Our starting design is a nanobody that, as modelled, lays its CDR3 loop along the edge of a small target, an HMA domain-containing protein from Actinomycetota. All the structures and effects on binding that we discuss come from computation, not experiment.

Here is the target: MTTSIYTVIGMTCEHCVNSVSTEVGNLAGVKRVEVALDTGRVTVMSQGPLAAGQVAAAVEEAGYELATSGSGATR

And here is the starting nanobody: QVQLQESGGGLVQAGGSLRLSCAASGIEGLNYNAAWYRQTPGKQRERIAIIYSSGRIDYVDSVKGRFTISRDDAKNTMYLQMNSLIPEDTAVYYCNLLVNEGYRATLFWGRGTQVTVSS

In silico complex, binder last:
């Protein structure tokens, strides 16, 4: 079981959190997804490693963007 | 911890009926949406029925009038009544919960139960 942590930009409501959870949760091997609206944090538990591009695509399908590591964003 | 276990799958002839159950533990007092998905080999899981925490229910067109989603909060169990089954309904059926705790949501999958509809 692998735990991966991502930050998603632009989530402002519970509907947004549901959409991101659903799209990320439908990725192959994912067993659990937790999405925190106040931080934009997405925690994914999966049976194997997830490609970062797969997660980014799932987040974009939900209508949002994955934050890039080291971008200097203040949030 | 929330855990989900599906049951009620099996082999059934076309025109027959099955009732799937999804027993959930750890959900007492929680606000959640419950859904049934199904998956055929080589494809993504597709949502076929959802019951929202508000009680609103939606179905995809292919199952409307044949499938009924429900839940029994006293037993923490969700159901999918499947009538007038056709071979195209053959799939692994998954229970899915999306639990909302204010500014945090957590999505859980069950392990799946096989439904096979023979002609």
């Amino acid at each position: 079981m692998t735990t991966s942590i991502y930050t998603v930009i632009g989530m402002t409501c519970e509907h947004c959190v549901n959409s991101v959870s659903t799209e990320v949760g439908n990725l192959a091997g994912v067993k659990r997804v937790e999405v925190a609206l106040d931080t934009g944090r997405v925690t994914v538990m999966s049976q194997g490693p997830l490609a970062a591009g797969q997660v980014a695509a799932a987040v974009e399908e939900a209508g949002y963007e994955l934050a890039t590591s080291g971008s200097g964003a203040t949030r | 911890q929330v855990q989900l276990q599906e049951s009620g799958g099996g082999l059934v002839q076309a025109g027959g009926s099955l009732r799937l159950s999804c027993a959930a533990s750890g959900i007492e007092g929680l606000n959640y949406n419950a859904a049934w998905y199904r998956q055929t080999p080589g494809k993504q899981r597709e949502r076929i029925a959802i019951i929202y925490s508000s009680g609103r229910i939606d179905y995809v067109d292919s199952v409307k009038g044949r499938f009924t989603i429900s839940r029994d909060d006293a037993k923490n169990t969700m159901y999918l009544q499947m009538n007038s089954l056709i071979p195209e309904d053959t799939a692994v059926y998954y229970c899915n919960l999306l639990v909302n705790e204010g500014y945090r949501a957590t999505l859980f999958w069950g392990r799946g139960t096989q439904v096979t509809v023979s002609s």

We number each chain sequentially, without an antibody scheme. The binder's Tyr103, Ala105 and Leu107 pair backbone to backbone with the target's Leu37, Val35 and Val33, much like an added strand. Between them, Arg104 makes a salt bridge with target Glu34, while Thr106 and Phe108 rest against target Arg32. Next to that strand lies a target helix, whose Asn18 meets binder Leu98 and Asn100, and whose Gly25 accepts backbone hydrogen bonds from the framework's Arg45 and Trp109.

Each trial mutates the best design so far, which we call the reference, and is compared with it.

We begin with Phe108Val, after which the binder is predicted to show a large gain in affinity over the starting design. Valine leans on target Arg32 just as phenylalanine does, but now the binder's Val2 also hydrogen-bonds to that arginine through its backbone. Plausibly the smaller side chain, well suited to a strand, leaves room for the binder's N-terminus to approach. This becomes the reference.

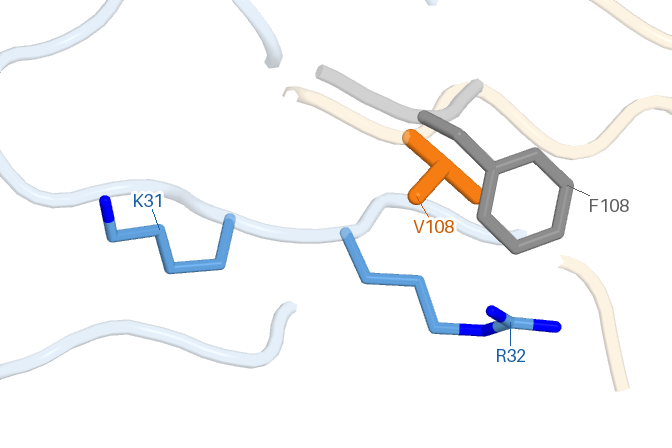
Phe108Val beside target Lys31 and Arg32, with the old side chain in gray, the new one in orange and target residues in blue. The close-ups each come from a single predicted structure, whose polar contacts are dashed; the description keeps to bonds found in a majority of the models.

The next trial pairs Ala105Gln with Leu107Glu, and the computed verdict is a badly impaired binder. In the reference, these two residues pair with the target strand and turn their side chains toward Val17 and Ser21 on its helix. The variant cannot be placed reliably. Polar groups may be unwelcome in that sheltered space, though we cannot divide the blame.

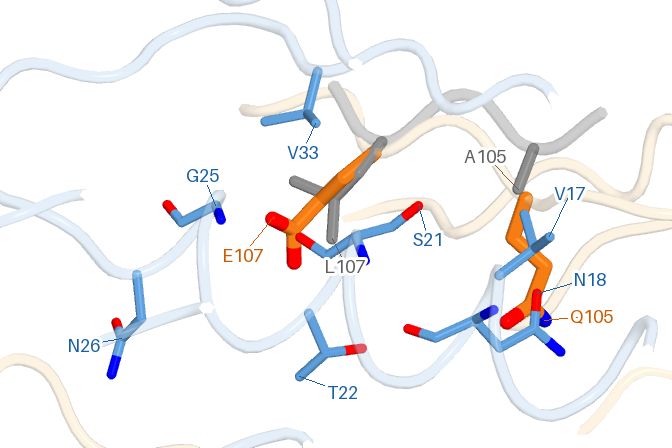
Ala105Gln and Leu107Glu laid onto the earlier pose, near target Val17, Ser21 and Val33.

Bearing Thr106His and Leu107Tyr, the binder is expected to bind much less strongly. Thr106 only grazes target Arg32, Val33 and Glu34 in the reference, whereas Leu107 sits against Ser21. With rings at both positions, no dependable arrangement emerges, perhaps because they crowd the strand pairing.

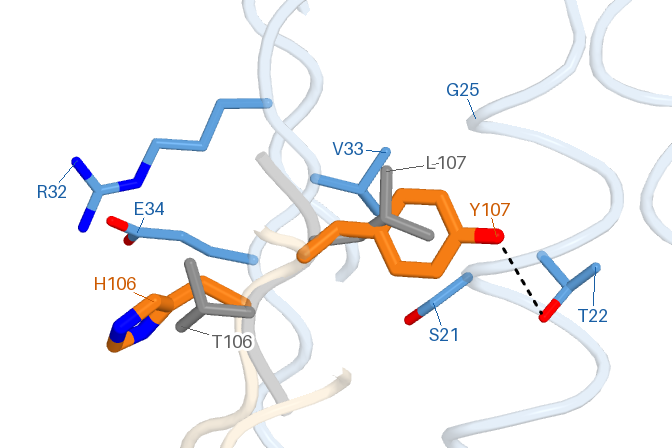
Thr106His and Leu107Tyr near target Ser21, Arg32, Val33 and Glu34.

Following Leu98Lys and Asn100Pro, the modelled complex is far less stable. Both original residues meet target Asn18, the leucine by packing and the asparagine by a hydrogen bond. Lysine brings a charge, and proline gives up the amide while constraining the loop. Either could matter, but the variant's position is too uncertain to tell us.

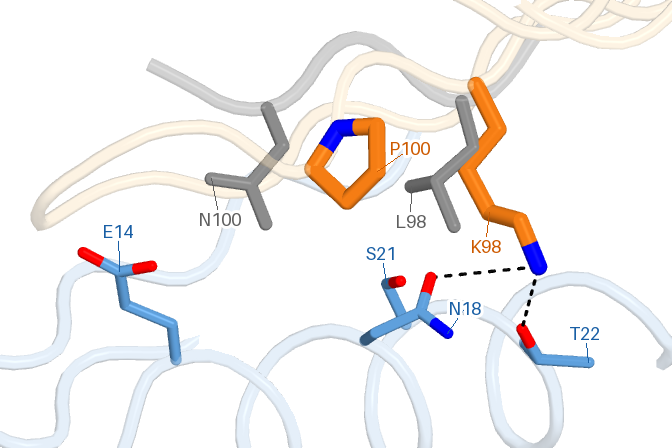
Leu98Lys and Asn100Pro near target Glu14, Asn18, Ser21 and Thr22.

After Ser54Asp and Val108Phe, we see a predicted loss in affinity. Position 54, in CDR2, has no lasting contact with the target as either residue. The restored phenylalanine still lies against target Arg32, but the hydrogen bond from binder Val2 disappears. That mirrors our first trial and points toward position 108, although the aspartate is not tested alone.

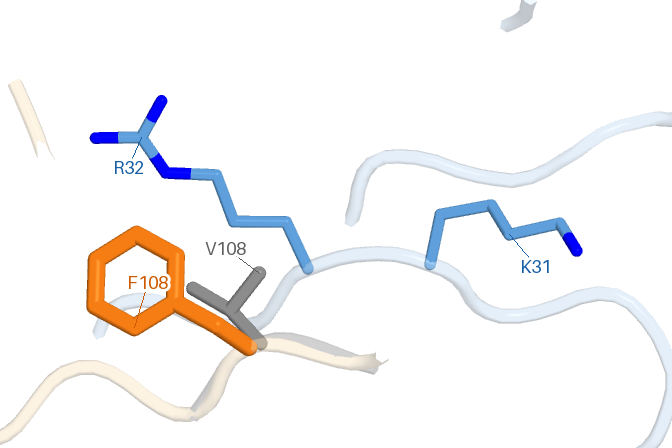
Val108Phe beside target Lys31 and Arg32.

For Asn33Asp with Ser53Arg, the computed verdict is an improved binder. Position 33, in CDR1, stays out of steady contact. In CDR2, arginine reaches where serine does not, forming a salt bridge with Glu14 on the target helix. Binder Tyr103 and Arg104 also settle against target Leu37 and Ala36, while Ala105 loses touch with Val17. The charge pair is an appealing explanation, but the mutations arrive together, and both go into the new reference.

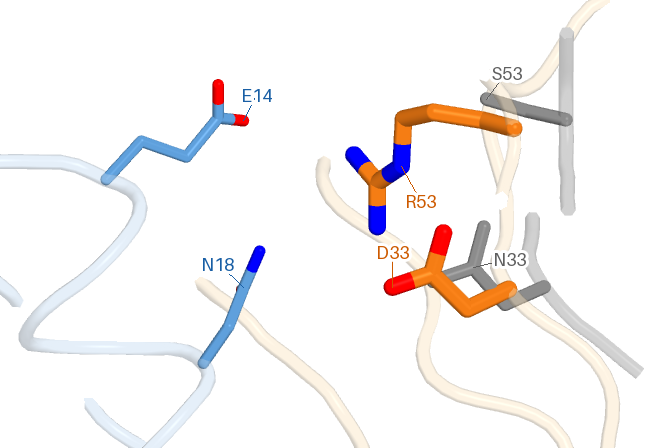
Asn33Asp and Ser53Arg, shown with target Glu14 and Asn18.

With Arg53Val and Leu107Asp in place, the binder is predicted to hold the target much more weakly. Valine cannot make the salt bridge to target Glu14, and aspartate puts a short, charged group where leucine covers target Ser21 and Thr22. Both changes look costly, and the model finds no convincing way to seat the variant.

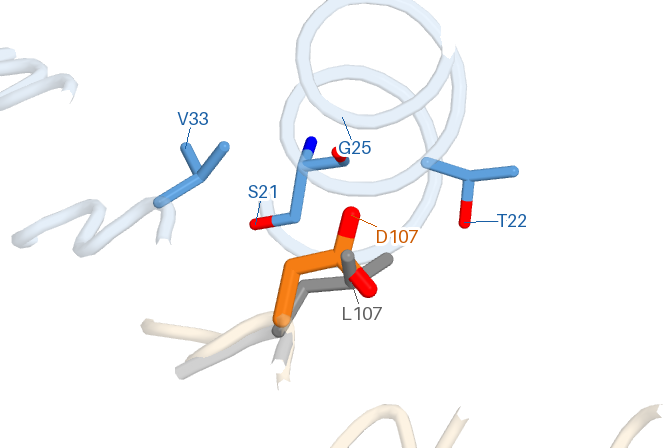
Leu107Asp laid onto the earlier pose, near target Ser21, Thr22, Gly25 and Val33.

Following Val108Phe on its own, the computed complex is much less stable. Again the ring touches target Arg32, and again binder Val2 loses its hydrogen bond there. A backbone hydrogen bond gained between binder Arg45 and target Asn26 does not compensate. Here the mutation is isolated, so we can say that the predictions prefer valine at this position.

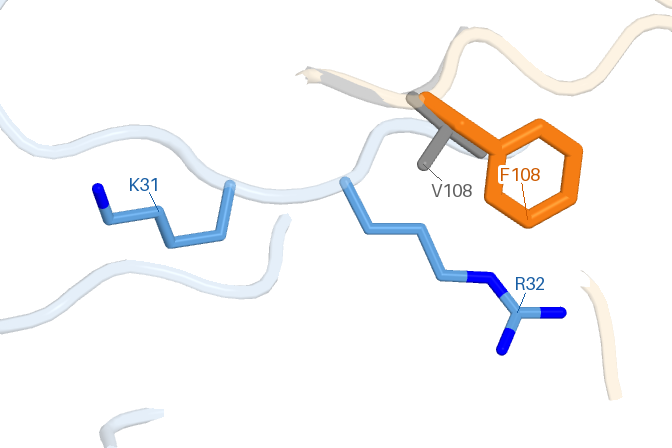
Val108Phe with target Lys31 and Arg32.

After Arg53Asn and Leu98Ile, the binder is expected to show a large loss in affinity. Asparagine drops the salt bridge to target Glu14, and isoleucine, branching closer to the backbone than leucine, merely brushes target Asn18 and Thr22. Binder Asn100 loses its hydrogen bond to Asn18, and Tyr103 and Arg104 no longer rest on target Leu37 and Ala36. The pair seems to loosen a whole stretch of CDR3.

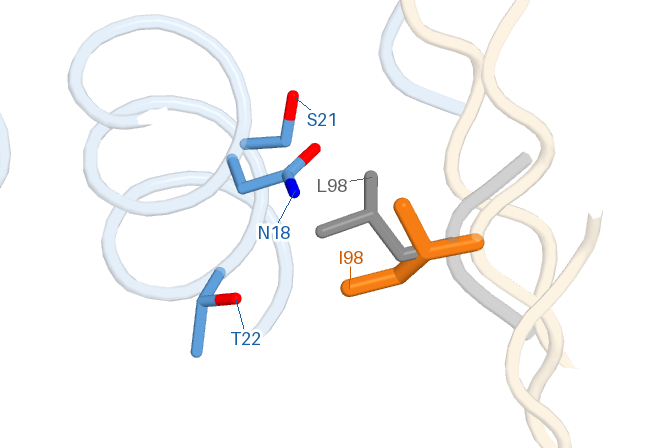
Leu98Ile near target Asn18, Ser21 and Thr22.

Now take Thr106Ser with Leu107Lys, where the predicted verdict is a roughly equivalent binder. The nanobody, however, sits differently. Lys107 leaves the leucine's place by target Ser21 and Thr22, lies against Val30 and hydrogen-bonds to the backbone of Gly25, Leu27 and Val30. Its own backbone pairs with Lys31 instead of Val33, and Ser106 makes only glancing contact with Lys31 and Arg32. An amine suits the exposed carbonyls at the end of a helix, which may explain this alternative fit. We keep the reference.

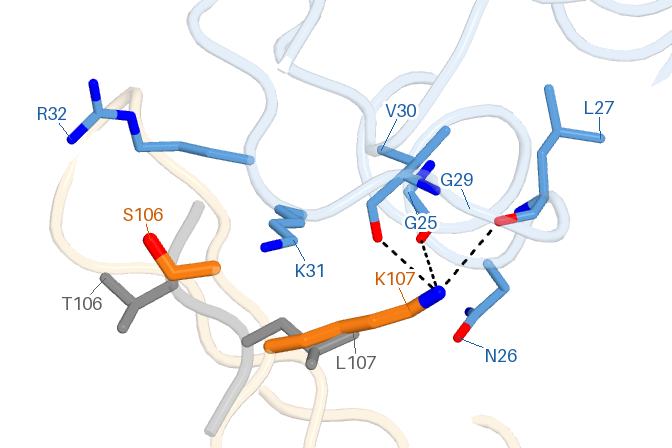
Thr106Ser and Leu107Lys, with the old binder laid onto the new pose, near target Gly25, Leu27, Val30, Lys31 and Arg32.

Bearing Asn100Arg, the binder is modelled to bind less strongly. In the reference, Asn100 hydrogen-bonds to both Glu14 and Asn18 of the target. Arginine stays against Glu14 but makes neither bond, and no salt bridge appears. A short amide apparently fits this spot better than a long side chain, even one whose charge complements its neighbor.

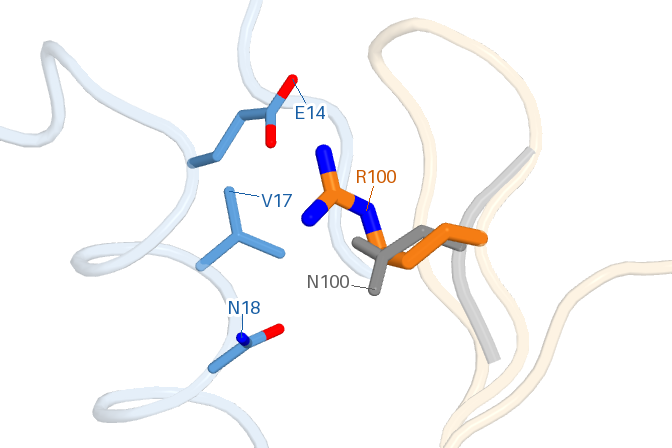
Asn100Arg near target Glu14, Val17 and Asn18.

Following Thr106Tyr, the complex is predicted to be far less stable. Threonine rests on target Arg32, and tyrosine keeps that contact while adding Glu34, so the contacts do not explain the loss. Threonine's branched shape may help hold the strand, but that is only an inference.

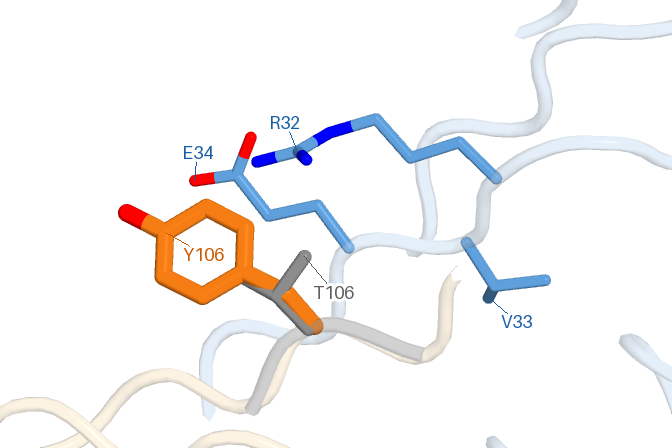
Thr106Tyr beside target Arg32, Val33 and Glu34.

After Leu98Ser and Val108Trp, the computed affinity falls sharply. Serine removes most of the side chain that covers target Asn18, and tryptophan puts a large ring beside target Arg32, where phenylalanine already fares poorly. The variant has no trustworthy placement, so we cannot tell which change matters more.

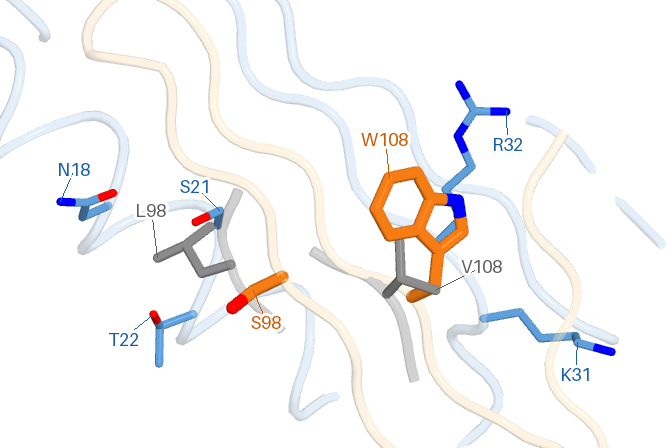
Leu98Ser and Val108Trp near target Asn18, Thr22, Lys31 and Arg32.

For Arg53Tyr, the modelled verdict is an impaired binder. The salt bridge to target Glu14 goes, and tyrosine finds no stable partner. Binder Ala105 regains target Val17, while Arg104 loses Ala36. Because this is a single mutation, it supports a real contribution from Arg53 in the predictions, probably through its charge and reach.

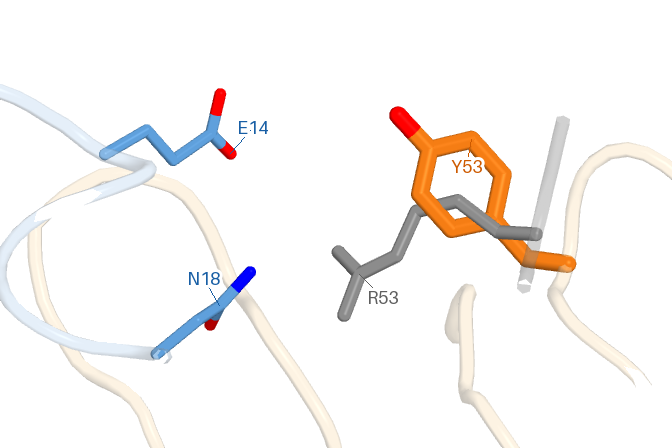
Arg53Tyr with target Glu14 and Asn18.

Carrying Asn100Gly and Arg104Gln, the binder is expected to bind far less strongly. Glycine has no side chain to hydrogen-bond with target Glu14 and Asn18, and it makes the loop more flexible. Glutamine replaces an arginine that lies against target Ala36, removing a positive charge near Glu34. The model cannot settle on a position for this variant, so these remain possible causes.

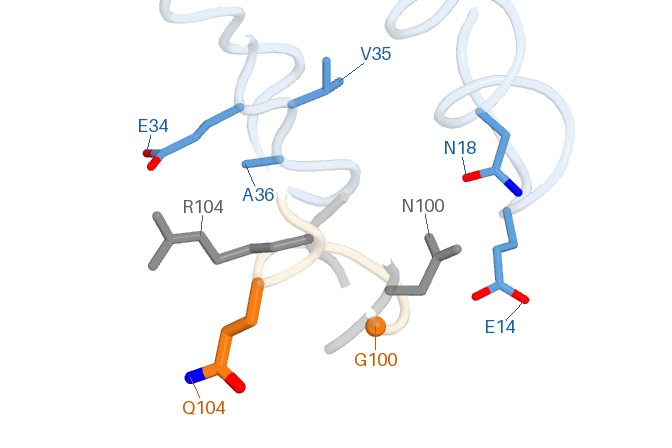
Asn100Gly and Arg104Gln laid onto the earlier pose, near target Glu14, Asn18, Glu34 and Ala36.

Following Leu107Glu alone, the predicted complex is much less stable, and it has no reliable geometry. The reference leucine covers target Ser21 and Thr22 while its backbone pairs with Val33. A carboxylate would be costly to bury there and, unlike lysine, could not donate hydrogen bonds to the nearby backbone carbonyls. That reading also fits the earlier trials with acids at this position.

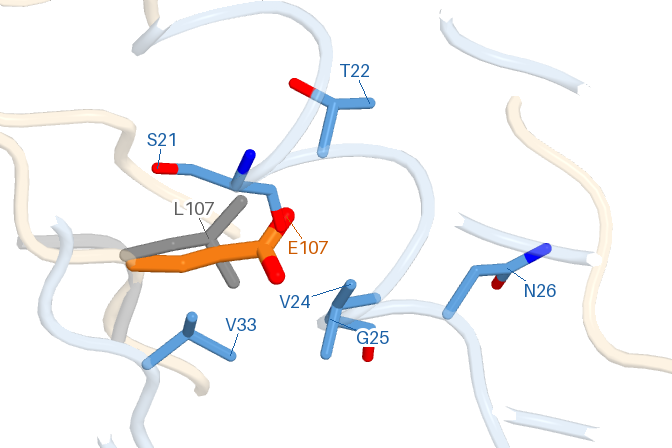
Leu107Glu laid onto the earlier pose, near target Ser21, Thr22, Gly25 and Val33.

After Tyr52Arg and Tyr103Gly, the binder shows a predicted gain in affinity. Position 52, in CDR2, makes no consistent target contact before or after. Gly103 gives up the ring's contact with target Leu37 but keeps the backbone hydrogen bond, and binder Ala105 returns to target Val17. Glycine might let the loop settle, or arginine might favor the acidic surface from a distance, but the contacts do not decide it. We carry both forward.

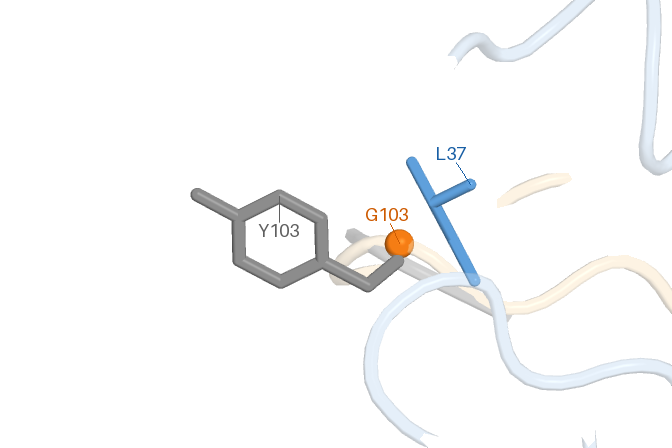
Tyr103Gly beside target Leu37.

That leaves our best design, with Asn33Asp, Tyr52Arg, Ser53Arg, Tyr103Gly and Phe108Val. It is predicted to bind far better than the starting nanobody, though its modelled interface is only moderately certain.

Its sequence is: QVQLQESGGGLVQAGGSLRLSCAASGIEGLNYDAAWYRQTPGKQRERIAIIRRSGRIDYVDSVKGRFTISRDDAKNTMYLQMNSLIPEDTAVYYCNLLVNEGGRATLVWGRGTQVTVSS

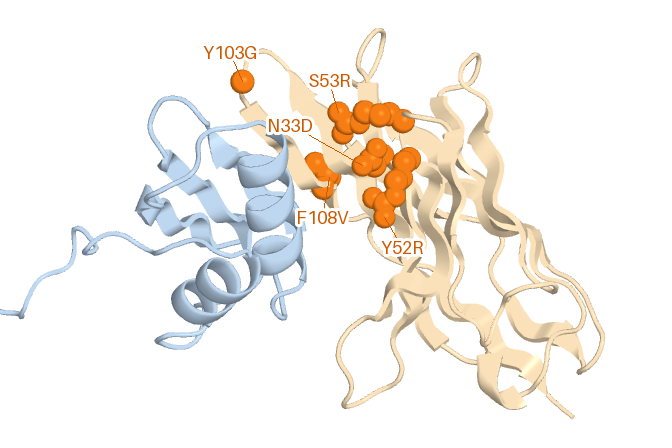
The final complex, with the target in pale blue, the binder in pale orange and side chains that differ from the start as orange spheres.

So what does this target want? The predictions favor a binder that pairs with its exposed strand, with positions 103, 105 and 107 bonding to target Leu37, Val35 and Val33, and framework Trp109 continuing to Lys31. Glycine is enough at 103. Alanine at 105 and leucine at 107 supply nonpolar faces toward target Val17 and Ser21, while the compact, branched Thr106 and Val108 lie beside target Glu34 and Arg32, with Val2 also reaching that arginine.

Along the target helix, the predictions favor leucine at 98 and asparagine at 100, facing Asn18 and Glu14, with Arg45 and Trp109 bonding to Gly25. They also favor arginine at 53, although its salt bridge to Glu14 is not among the final model's contacts. They argue against aromatic rings at 106 and 108, acids at 107 and arginine at 100. Lysine at 107 is tolerated in the one pairing tried, but only with a different pose.